The target is carbon monoxide dehydrogenase from Bacilli.

Target sequence: MVKGIHCVELDKPVSDIWNFVSDMNNWAPLVPGYVSHQIIDDRHSVWIIHGDIGIMERTVTLNVEIVEYIETETIIFQMATSNETCKGEGYFEVEALNGTKSKMKGCLQVHIKGMIGTMVNPVLKTLIPKVGKDFTEKIAANIMDRETARATI

Starting binder sequence: DDEDEEIDIAILVLSGFERILEEARDGEEAERMERELEDAMRRFSRRYPEFYEVYLRIVERRRRRRR

Here is the predicted structure of the unmutated complex.
């Protein structure tokens, strides 16, 4: 189990942050390796993620479920690859600091089973915190720049 | 089936790691990450021979950057 947590403060009301993160269409393209996602219902989506290391490349199907949703506070999701070799959990938490400033926390944790899990674990311990930090900061940047955040409908 | 997904996941993890490494702005951090990547690819190439060419490319890249 490898975990990454990152917090940022934004000069935005909590409602601005929540409106952004509560709709995964707003941030899905910011996920590393993102190709596409399909909303199945209000809690389920299927994602295609691409990895490329030069002469080798693969796509991975990721099944994502929203398992907790507390408006203006928390959204928790779980994810797994088709054979569940890789499983993860992530969340966004938002909190008003005052009327014009808010705090957003992003968390991601990942577990990879079997021999491959043992082999990648040292890399994951570096990767997951950095991905979590980078992703959370990219979301924050998009929230702060409303014109370039585009109306993703 | 499980072996196929293991390779898929390995490539995804290593791809993500390379992406973060390319964005690294701290030279010492970048060097540590390059070392971790080389070590990982060495381990992968022992179990999955198809990764050996990727491993060699990483070793050559690191040799050039140290100069």
């Amino acid at each position: 189990m490898v975990k990454g947590i990152h917090c940022v403060e934004l000069d935005k009301p909590v409602s601005d942050i929540w409106n952004f993160v509560s709709d995964m269409n707003n941030w899905a393209p910011l996920v590393p390796g993102y190709v596409s996602h399909q909303i199945i219902d209000d809690r389920h989506s299927v994602w295609i993620i691409h990895g490329d290391i030069g002469i080798m490349e693969r796509t991975v199907t990721l099944n994502v479920e929203i398992v907790e949703y507390i408006e203006t506070e928390t959204i928790i999701f779980q994810m797994a690859t088709s054979n569940e070799t890789c499983k993860g959990e992530g969340y966004f938490e938002v909190e008003a600091l005052n009327g014009t400033k808010s705090k957003m926390k992003g968390c991601l944790q990942v577990h990879i089973k079997g021999m491959i899990g043992t082999m990648v674990n040292p890399v994951l311990k570096t990767l997951i915190p950095k991905v979590g930090k980078d992703f959370t900061e990219k979301i924050a940047a998009n929230i702060m720049d409303r014109e370039t955040a585009r109306a993703t409908i | 089936d499980d072996e196929d997904e293991e390779i898929d996941i390995a490539i995804l993890v290593l791809s993500g790691f390379e992406r973060i490494l390319e964005e690294a702005r701290d030279g010492e951090e970048a060097e540590r990450m390059e070392r971790e990547l080389e070590d990982a690819m060495r381990r992968f190439s022992r179990r999955y021979p198809e990764f050996y060419e990727v491993y060699l490319r990483i070793v050559e890249r690191r040799r050039r950057r140290r100069r």

All structures and binding outcomes described here were computed, and none was measured in an experiment.

## Round 1: R57H

Arg57, in the binder's third helix, only grazed target Ile55. R57H was predicted to be tolerated, with no clear change. The histidine brushed target Gly54 instead, suggesting that this position contributed little. The starting design remained the template, meaning the best design so far, on which each round was built.

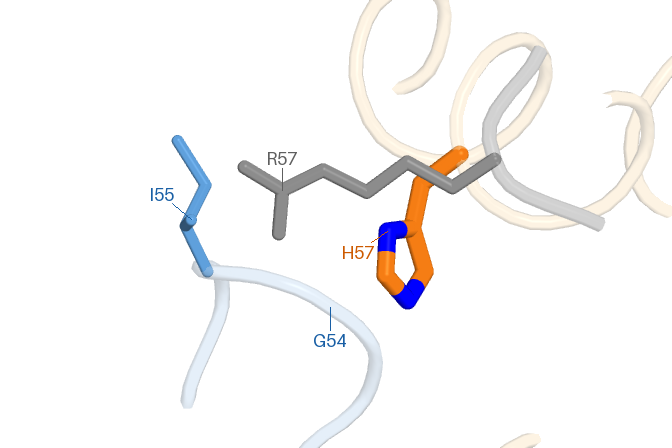
R57H beside target Gly54 and Ile55, with the old side chain gray, the new one orange and target residues blue, as in all close-ups. In every panel, a dashed line is a polar contact in that particular model; some don't hold up in repeat predictions, and the text doesn't count them.

## Round 2: V13A/S15T/F51D

In helix 1, Val13 packed against target Leu124, and Ser15 hydrogen-bonded to the backbone of target Asp52. Phe51, in helix 3, lay against target Ile53 and Met56. The variant was expected to be a much weaker binder and was discarded. Thr15 kept the hydrogen bond, but Ala13 hardly reached its nonpolar neighbors and Asp51 lost target Ile53. Reduced hydrophobic packing at either site could explain the drop.

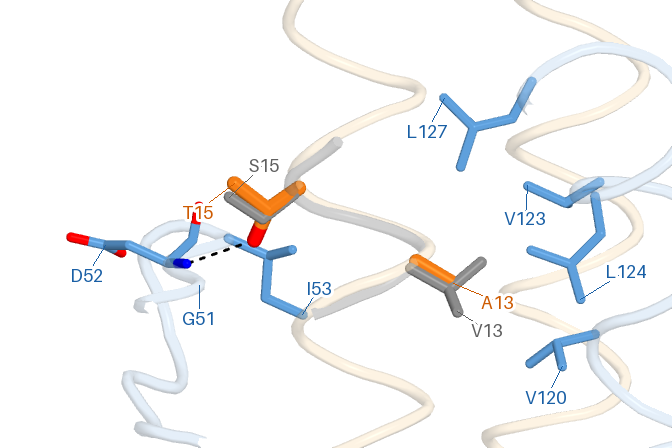
S15T and V13A with target Gly51, Asp52, Val123, Leu124 and Leu127.

## Round 3: E5R/V13S/F51Y

Glu5, early in helix 1, hydrogen-bonded to target Thr81, Thr85 and the nearby loop backbone. Val13 and Phe51 met the target's Leu124 and Ile53/Met56, respectively. The calculation strongly disfavored this combination. Arg5 merely rested on target Asn83, Ser13 made only glancing contacts, and Tyr51 lost target Ile53. Positions 13 and 51 had again become more polar together, a plausible cause, though no substitution was isolated.

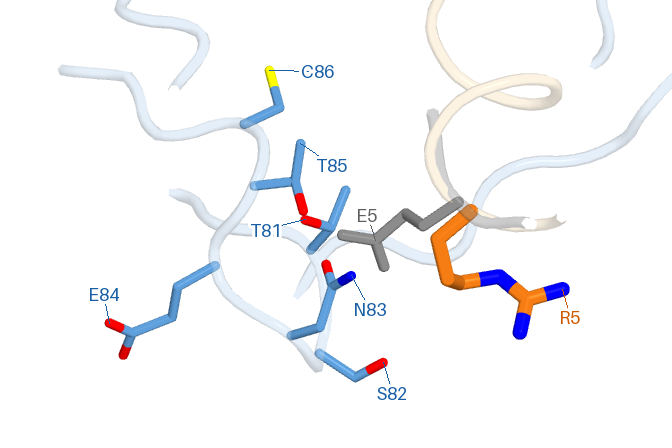
E5R beside the target segment from Thr81 to Cys86.

## Round 4: E6Y/I9T/S15H

Along helix 1, Glu6 touched target Ile116, Ile9 nestled among target Thr81, Thr85, Cys86 and Ile112, and Ser15 bonded to the target's Asp52 backbone. Together, the substitutions were computed to be unfavorable. Tyr6 added contacts with target Thr85 and Lys113, and His15 retained the backbone bond. Thr9 hydrogen-bonded to target Thr85 but lost Thr81. A hydroxyl may be a poor replacement for hydrocarbon in this partly nonpolar site.

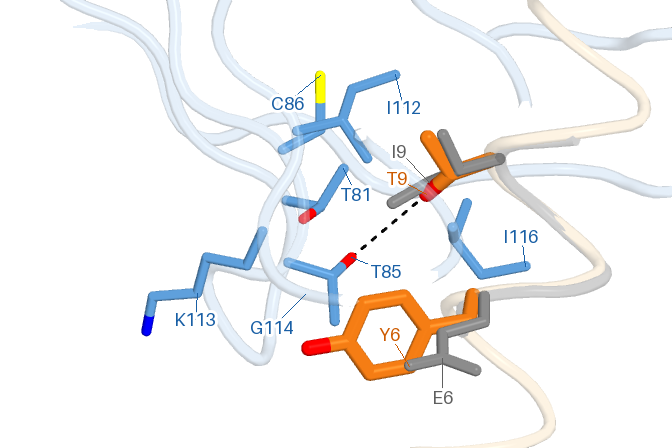
I9T and E6Y with target Thr81, Thr85, Cys86, Ile112, Lys113 and Ile116.

## Round 5: D2L/R43V/F44Y

Asp2 skimmed target Asn83. In helix 2, Arg43 hydrogen-bonded to the backbone of target Met119, while Phe44 covered target Ile116, Met119 and Val120. These changes were expected to hurt badly. Leu2 and Val43 had no stable partners, and Tyr44 moved toward target Met115 and Thr118, leaving Ile116 and Val120. Its hydroxyl may have suited that greasy patch poorly.

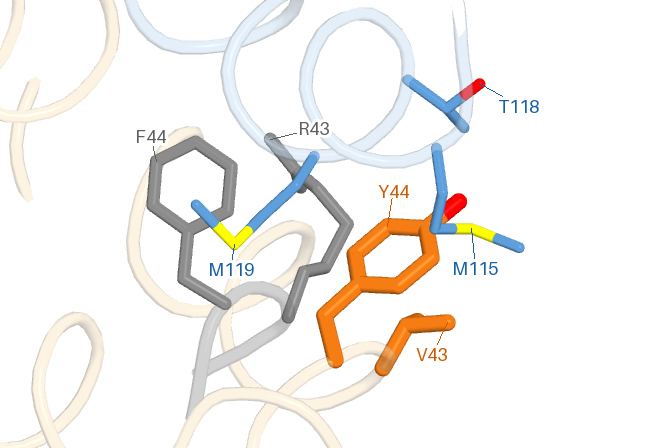
F44Y and R43V near target Met115, Thr118 and Met119, with the old binder overlaid on the new pose.

## Round 6: D1S/D2L/A24V

The backbone of Asp1 hydrogen-bonded to target Asn83, which Asp2 also brushed. Ala24, in a binder loop, had no lasting target contact. This set was predicted to be advantageous and became the template. Ser1 kept the backbone bond, Leu2 lightly touched target Asn83 and Thr85, and Val24 stayed clear of the target. These small shifts do not explain the gain, although removing negative charge near target Glu84 might have contributed.

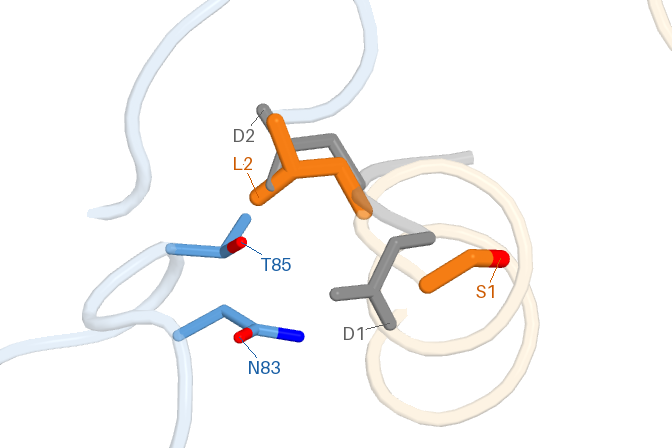
D1S and D2L beside target Asn83 and Thr85.

## Round 7: D8W/R19P/M33E

Asp8 formed a salt bridge with target Arg58, Arg19 grazed target Pro32, and Met33, in helix 2, rested on target Thr126 and Lys130. The trio was predicted to be severely damaging. No reliable bound arrangement emerged, so new contacts could not be read. Proline may have disrupted helix 1, since it cannot donate a backbone hydrogen bond, or the bulky tryptophan may have crowded the interface.

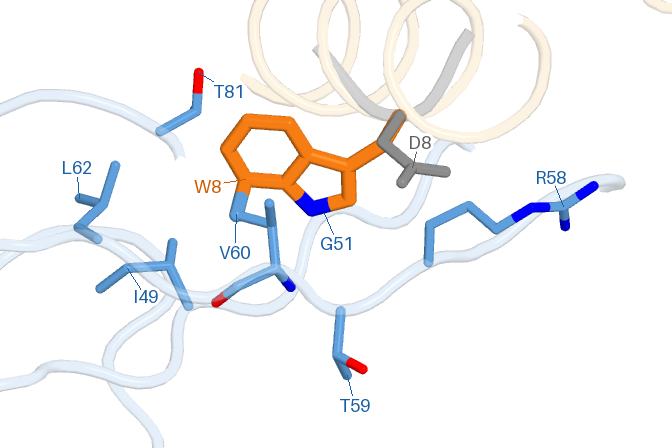
D8W with target Ile49, Arg58, Thr59 and Val60.

## Round 8: L2Q/L12S/E29Q

Leu2 lay lightly against target Asn83 and Thr85, while Leu12 packed on the target's strand residues Ile49, His50 and Val60. Glu29, in helix 2, paired with target Lys130. The changes were computed to be neutral, and the template stayed. Gln2 gained a hydrogen bond to target Thr85, Ser12 barely reached the strands, and Gln29 lost the salt bridge. Either those losses were cheap or the new bond offset them.

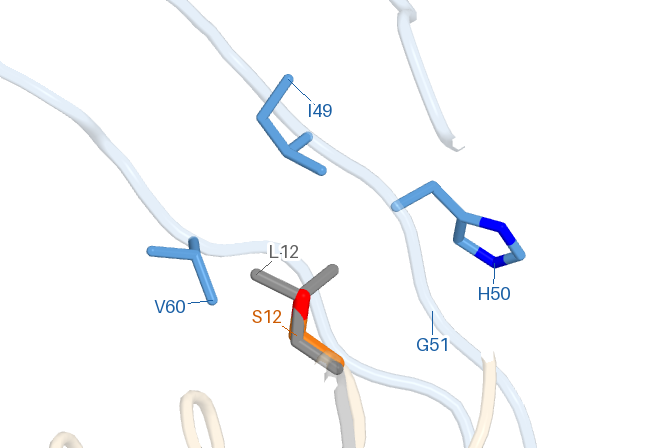
L12S with target Ile49, His50, Gly51 and Val60.

## Round 9: L14A/E23K/E36I

Leu14 packed against target Ile53, Glu23 sat near the similarly charged target Asp134, and Glu36 hydrogen-bonded to target Thr126. The resulting design was expected to be a stronger binder, and all three substitutions were carried forward. Lys23 formed a salt bridge with target Asp134, despite the nearby Lys138. Ile36 packed on target Pro122 and Val123, while Ala14 just brushed target Ile53. Relieved repulsion and added hydrophobic contact were both plausible contributors.

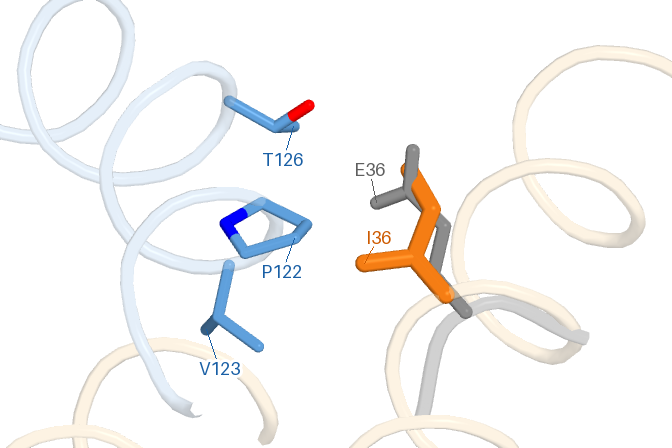
E36I with target Pro122, Val123 and Thr126.

## Round 10: L2T/E6K/E50Y

In the new template, Leu2 touched target Asn83, Glu6 met target Ile116, and Glu50, in helix 3, lay on target Met56. The calculation disfavored the variant. Thr2 loosened its contact, while Lys6 and Tyr50 kept the old partners. Binder Val54 lost target Ile55 and Met56, so helix 3 may have shifted, but the contacts revealed no clear cause.

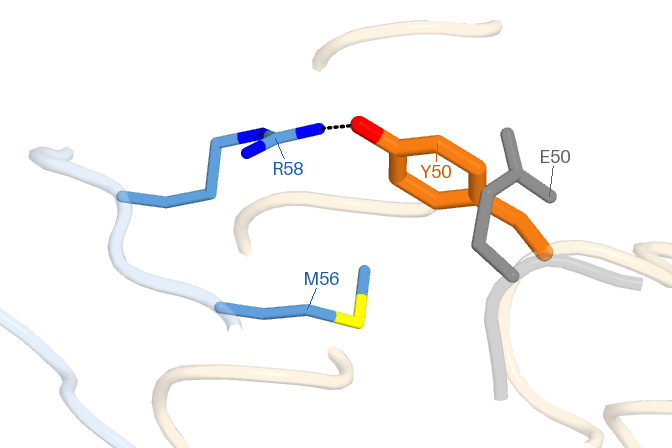
E50Y beside target Met56 and Arg58.

## Round 11: I11D/I20W/E50F

Ile11, midway along helix 1, fitted among target Gly51, Ile53, Met56, Glu57 and Arg58. Ile20 touched target Lys130 and Val131, and Glu50 touched target Met56. This combination was computed to be highly unfavorable. Asp11 bonded to the target's Arg58 backbone but lost Met56 and Glu57. Trp20 traded target Val131 for Asp134, and Phe50 stayed on target Met56. Partly burying a charge at position 11 was probably costly, though either aromatic residue could share the blame.

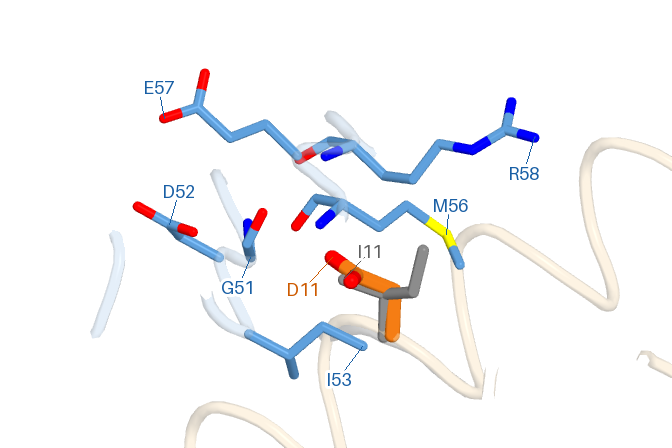
I11D with target Gly51, Ile53, Met56, Glu57 and Arg58.

## Round 12: I20V

Ile20, late in helix 1, packed against target Lys130 and Val131. Shortening it to valine was predicted to be tolerated, without displacing the template. Val20 held on to target Lys130 but no longer packed on Val131. Because this substitution came alone, it suggested that the lost contact mattered little.

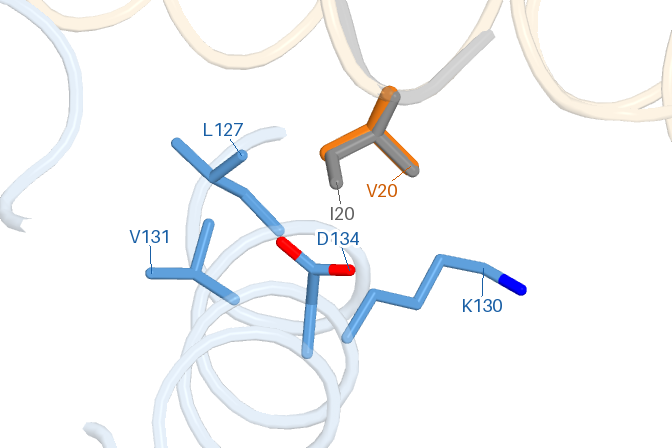
I20V with target Leu127, Lys130, Val131 and Asp134.

## Round 13: D8A/I11V/R43M

Asp8 was paired with target Arg58, Ile11 lay between the target's Gly51 and Arg58, and Arg43 now only skimmed target Met119 and Pro122. The substitutions were expected neither to help nor to hurt and were not kept. Ala8 still touched target Arg58, Val11 preserved isoleucine's contacts, and Met43 packed on target Met119. The salt bridge seemed dispensable here, and a smaller nonpolar branch apparently sufficed at position 11.

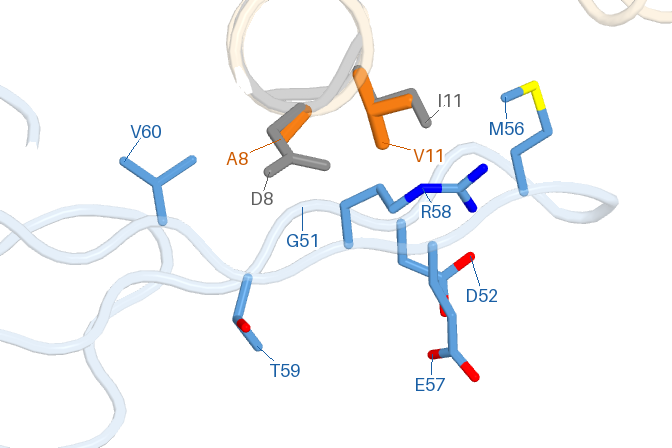
I11V and D8A with target Gly51, Met56, Glu57 and Arg58.

## Round 14: E5R/I7M/L12Q

Glu5 made its hydrogen bonds along the target's Thr81 to Thr85 segment, Ile7 grazed target Met56 and Arg58, and Leu12 rested on target Ile49 and Val60. The variant was expected to be a far weaker binder, and it could not be placed confidently on the target. Glutamine's long polar side chain may have fitted the nonpolar site worse than the small serine of round 8, but the cause remained uncertain.

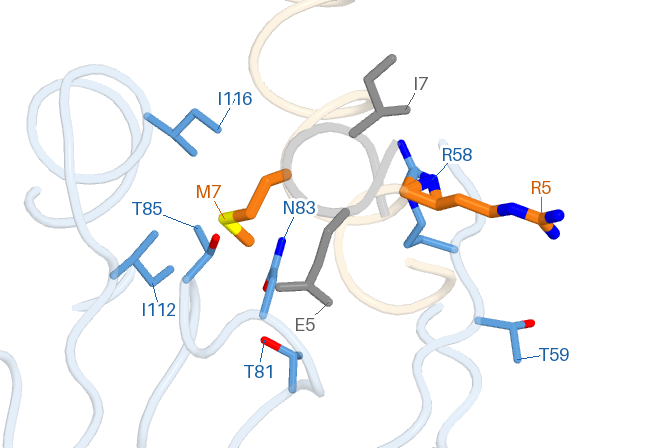
E5R and I7M with target Arg58, Thr81, Asn83 and Thr85.

## Round 15: R19E/K23L/V54I

Arg19 brushed target Pro32 and Gly33, Lys23 paired with target Asp134, and Val54, in helix 3, covered target Ile53, Ile55 and Met56. The calculation had no clear preference, so the template stood. Glu19 lost touch with the target, Leu23 gave up the salt bridge, and Ile54 kept valine's partners. Avoiding a negative charge at position 23 may therefore have mattered more than forming an ion pair.

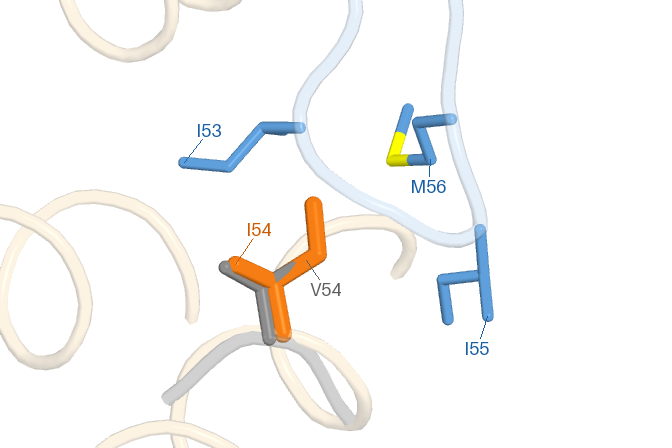
V54I with target Ile53, Ile55 and Met56.

## Round 16: L12R/A14S/F44M

Leu12 sat on target Ile49 and Val60, Ala14 grazed target Ile53, and Phe44 lay over target Ile116, Met119 and Val120. Replacing them was predicted to be very damaging, and no trustworthy complex was obtained. As in round 14, a long polar side chain had been put at position 12. Burying arginine there was a likely problem, though Ser14 and Met44 could not be cleared.

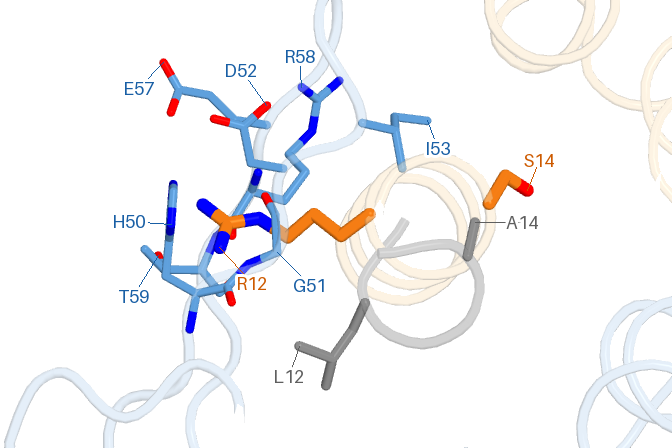
L12R and A14S near target His50, Gly51, Ile53 and Arg58, with the variant overlaid on the earlier design's pose.

## Round 17: I9V/R47K/V54F

Ile9 contacted target Thr81, Thr85, Cys86 and Ile112. Arg47 leaned on target Met119, and Val54 on target Ile53, Ile55 and Met56. These substitutions were predicted to be tolerated but were not adopted. Val9 exchanged target Thr81 for Ile116, Lys47 kept target Met119, and Phe54 lost only target Met56. Valine resembles threonine in shape, so the contrast with round 4 hinted that position 9 preferred a nonpolar side chain.

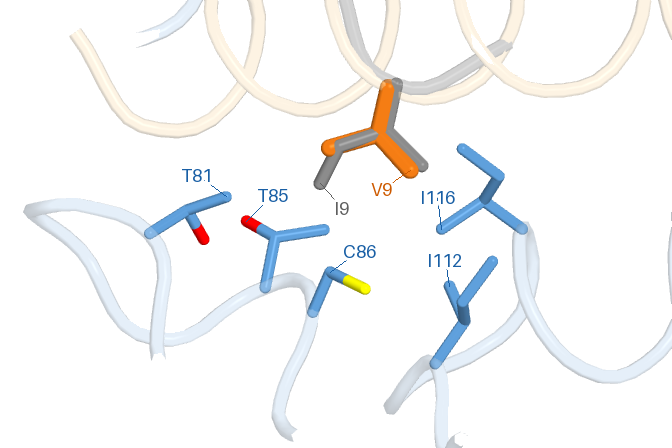
I9V with target Thr81, Thr85, Cys86, Ile112 and Ile116.

## Round 18: E5R/L12F/E53R

Glu5 hydrogen-bonded to target Thr81, Thr85 and the adjoining backbone, Leu12 packed on target Ile49 and Val60, and Glu53 touched target Ile55. The variant was computed to be about as favorable as the template, which was retained. Arg5 had no steady contact, Phe12 added target His50, and Arg53 stayed on target Ile55. Better packing at position 12 may have compensated, or Glu5 mattered less than its bonds suggested. Either way, E5R alone could not safely be blamed for rounds 3 and 14.

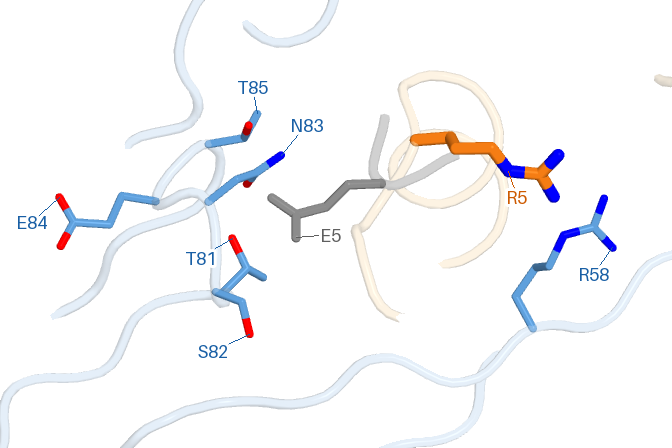
E5R with target Arg58 and the segment from Thr81 to Thr85.

## Round 19: F44L

Phe44, in helix 2, packed against target Ile116, Met119 and Val120. Leucine was favored by the calculation and entered the template. It kept the same partners, so the contacts alone did not explain this isolated gain. A compact, branched side chain may have fitted the patch better than an aromatic ring or a flexible methionine.

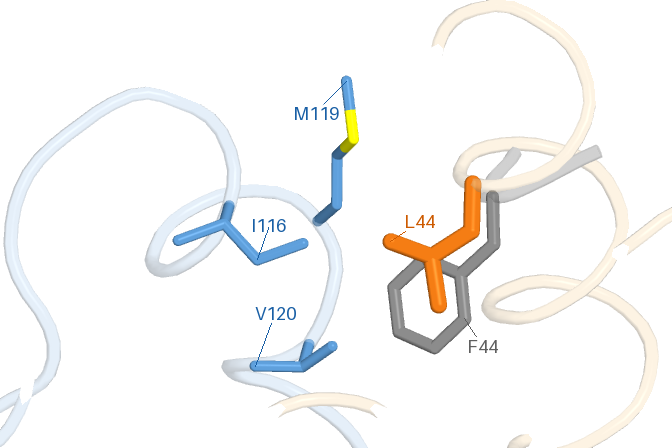
F44L with target Ile116, Met119 and Val120.

## What the target wants

The best design carried D1S/D2L/L14A/E23K/A24V/E36I/F44L. It was expected to be a much stronger binder than the start, and its interface was modelled with confidence.

Final sequence: SLEDEEIDIAILVASGFERILEKVRDGEEAERMERILEDAMRRLSRRYPEFYEVYLRIVERRRRRRR

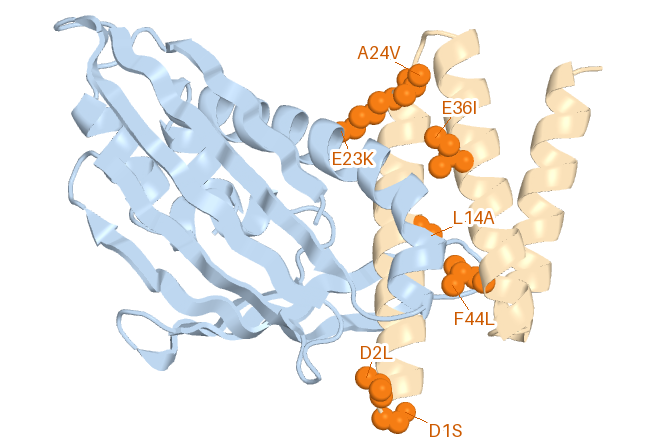
The final complex, with the target pale blue, the binder pale orange and side chains that differ from the start as orange spheres.

The predictions favored a largely nonpolar face on binder helix 1: isoleucine or valine at position 9 near target Cys86 and Ile112, at 11 near target Ile53 and Met56, and at 20 near target Lys130. Binder position 12, over target Ile49 and Val60, accepted leucine, phenylalanine and even serine. Binder Val13 and the untested Phe17 packed on the target helix around Val123, and Ser15 bonded to the target's Asp52 backbone.

In helix 2, the calculation favored leucine at position 44 against target Ile116, Met119 and Val120, the only gain traced to one substitution. Ile36 against target Pro122 and Val123 was favored as part of a group, as was removing the negative charge facing target Asp134. In helix 3, nonpolar residues at 51 and 54 covered the target loop from Ile53 to Met56. Individual salt bridges appeared negotiable.

The predictions argued against polar or charged residues at binder positions 9 and 11, long polar ones at 12, shrinking Val13 while making position 51 more polar, proline within helix 1, tryptophan at 8 or 20, tyrosine at 44 and aromatic residues at 50. Each warning came from combined substitutions and remains an inference.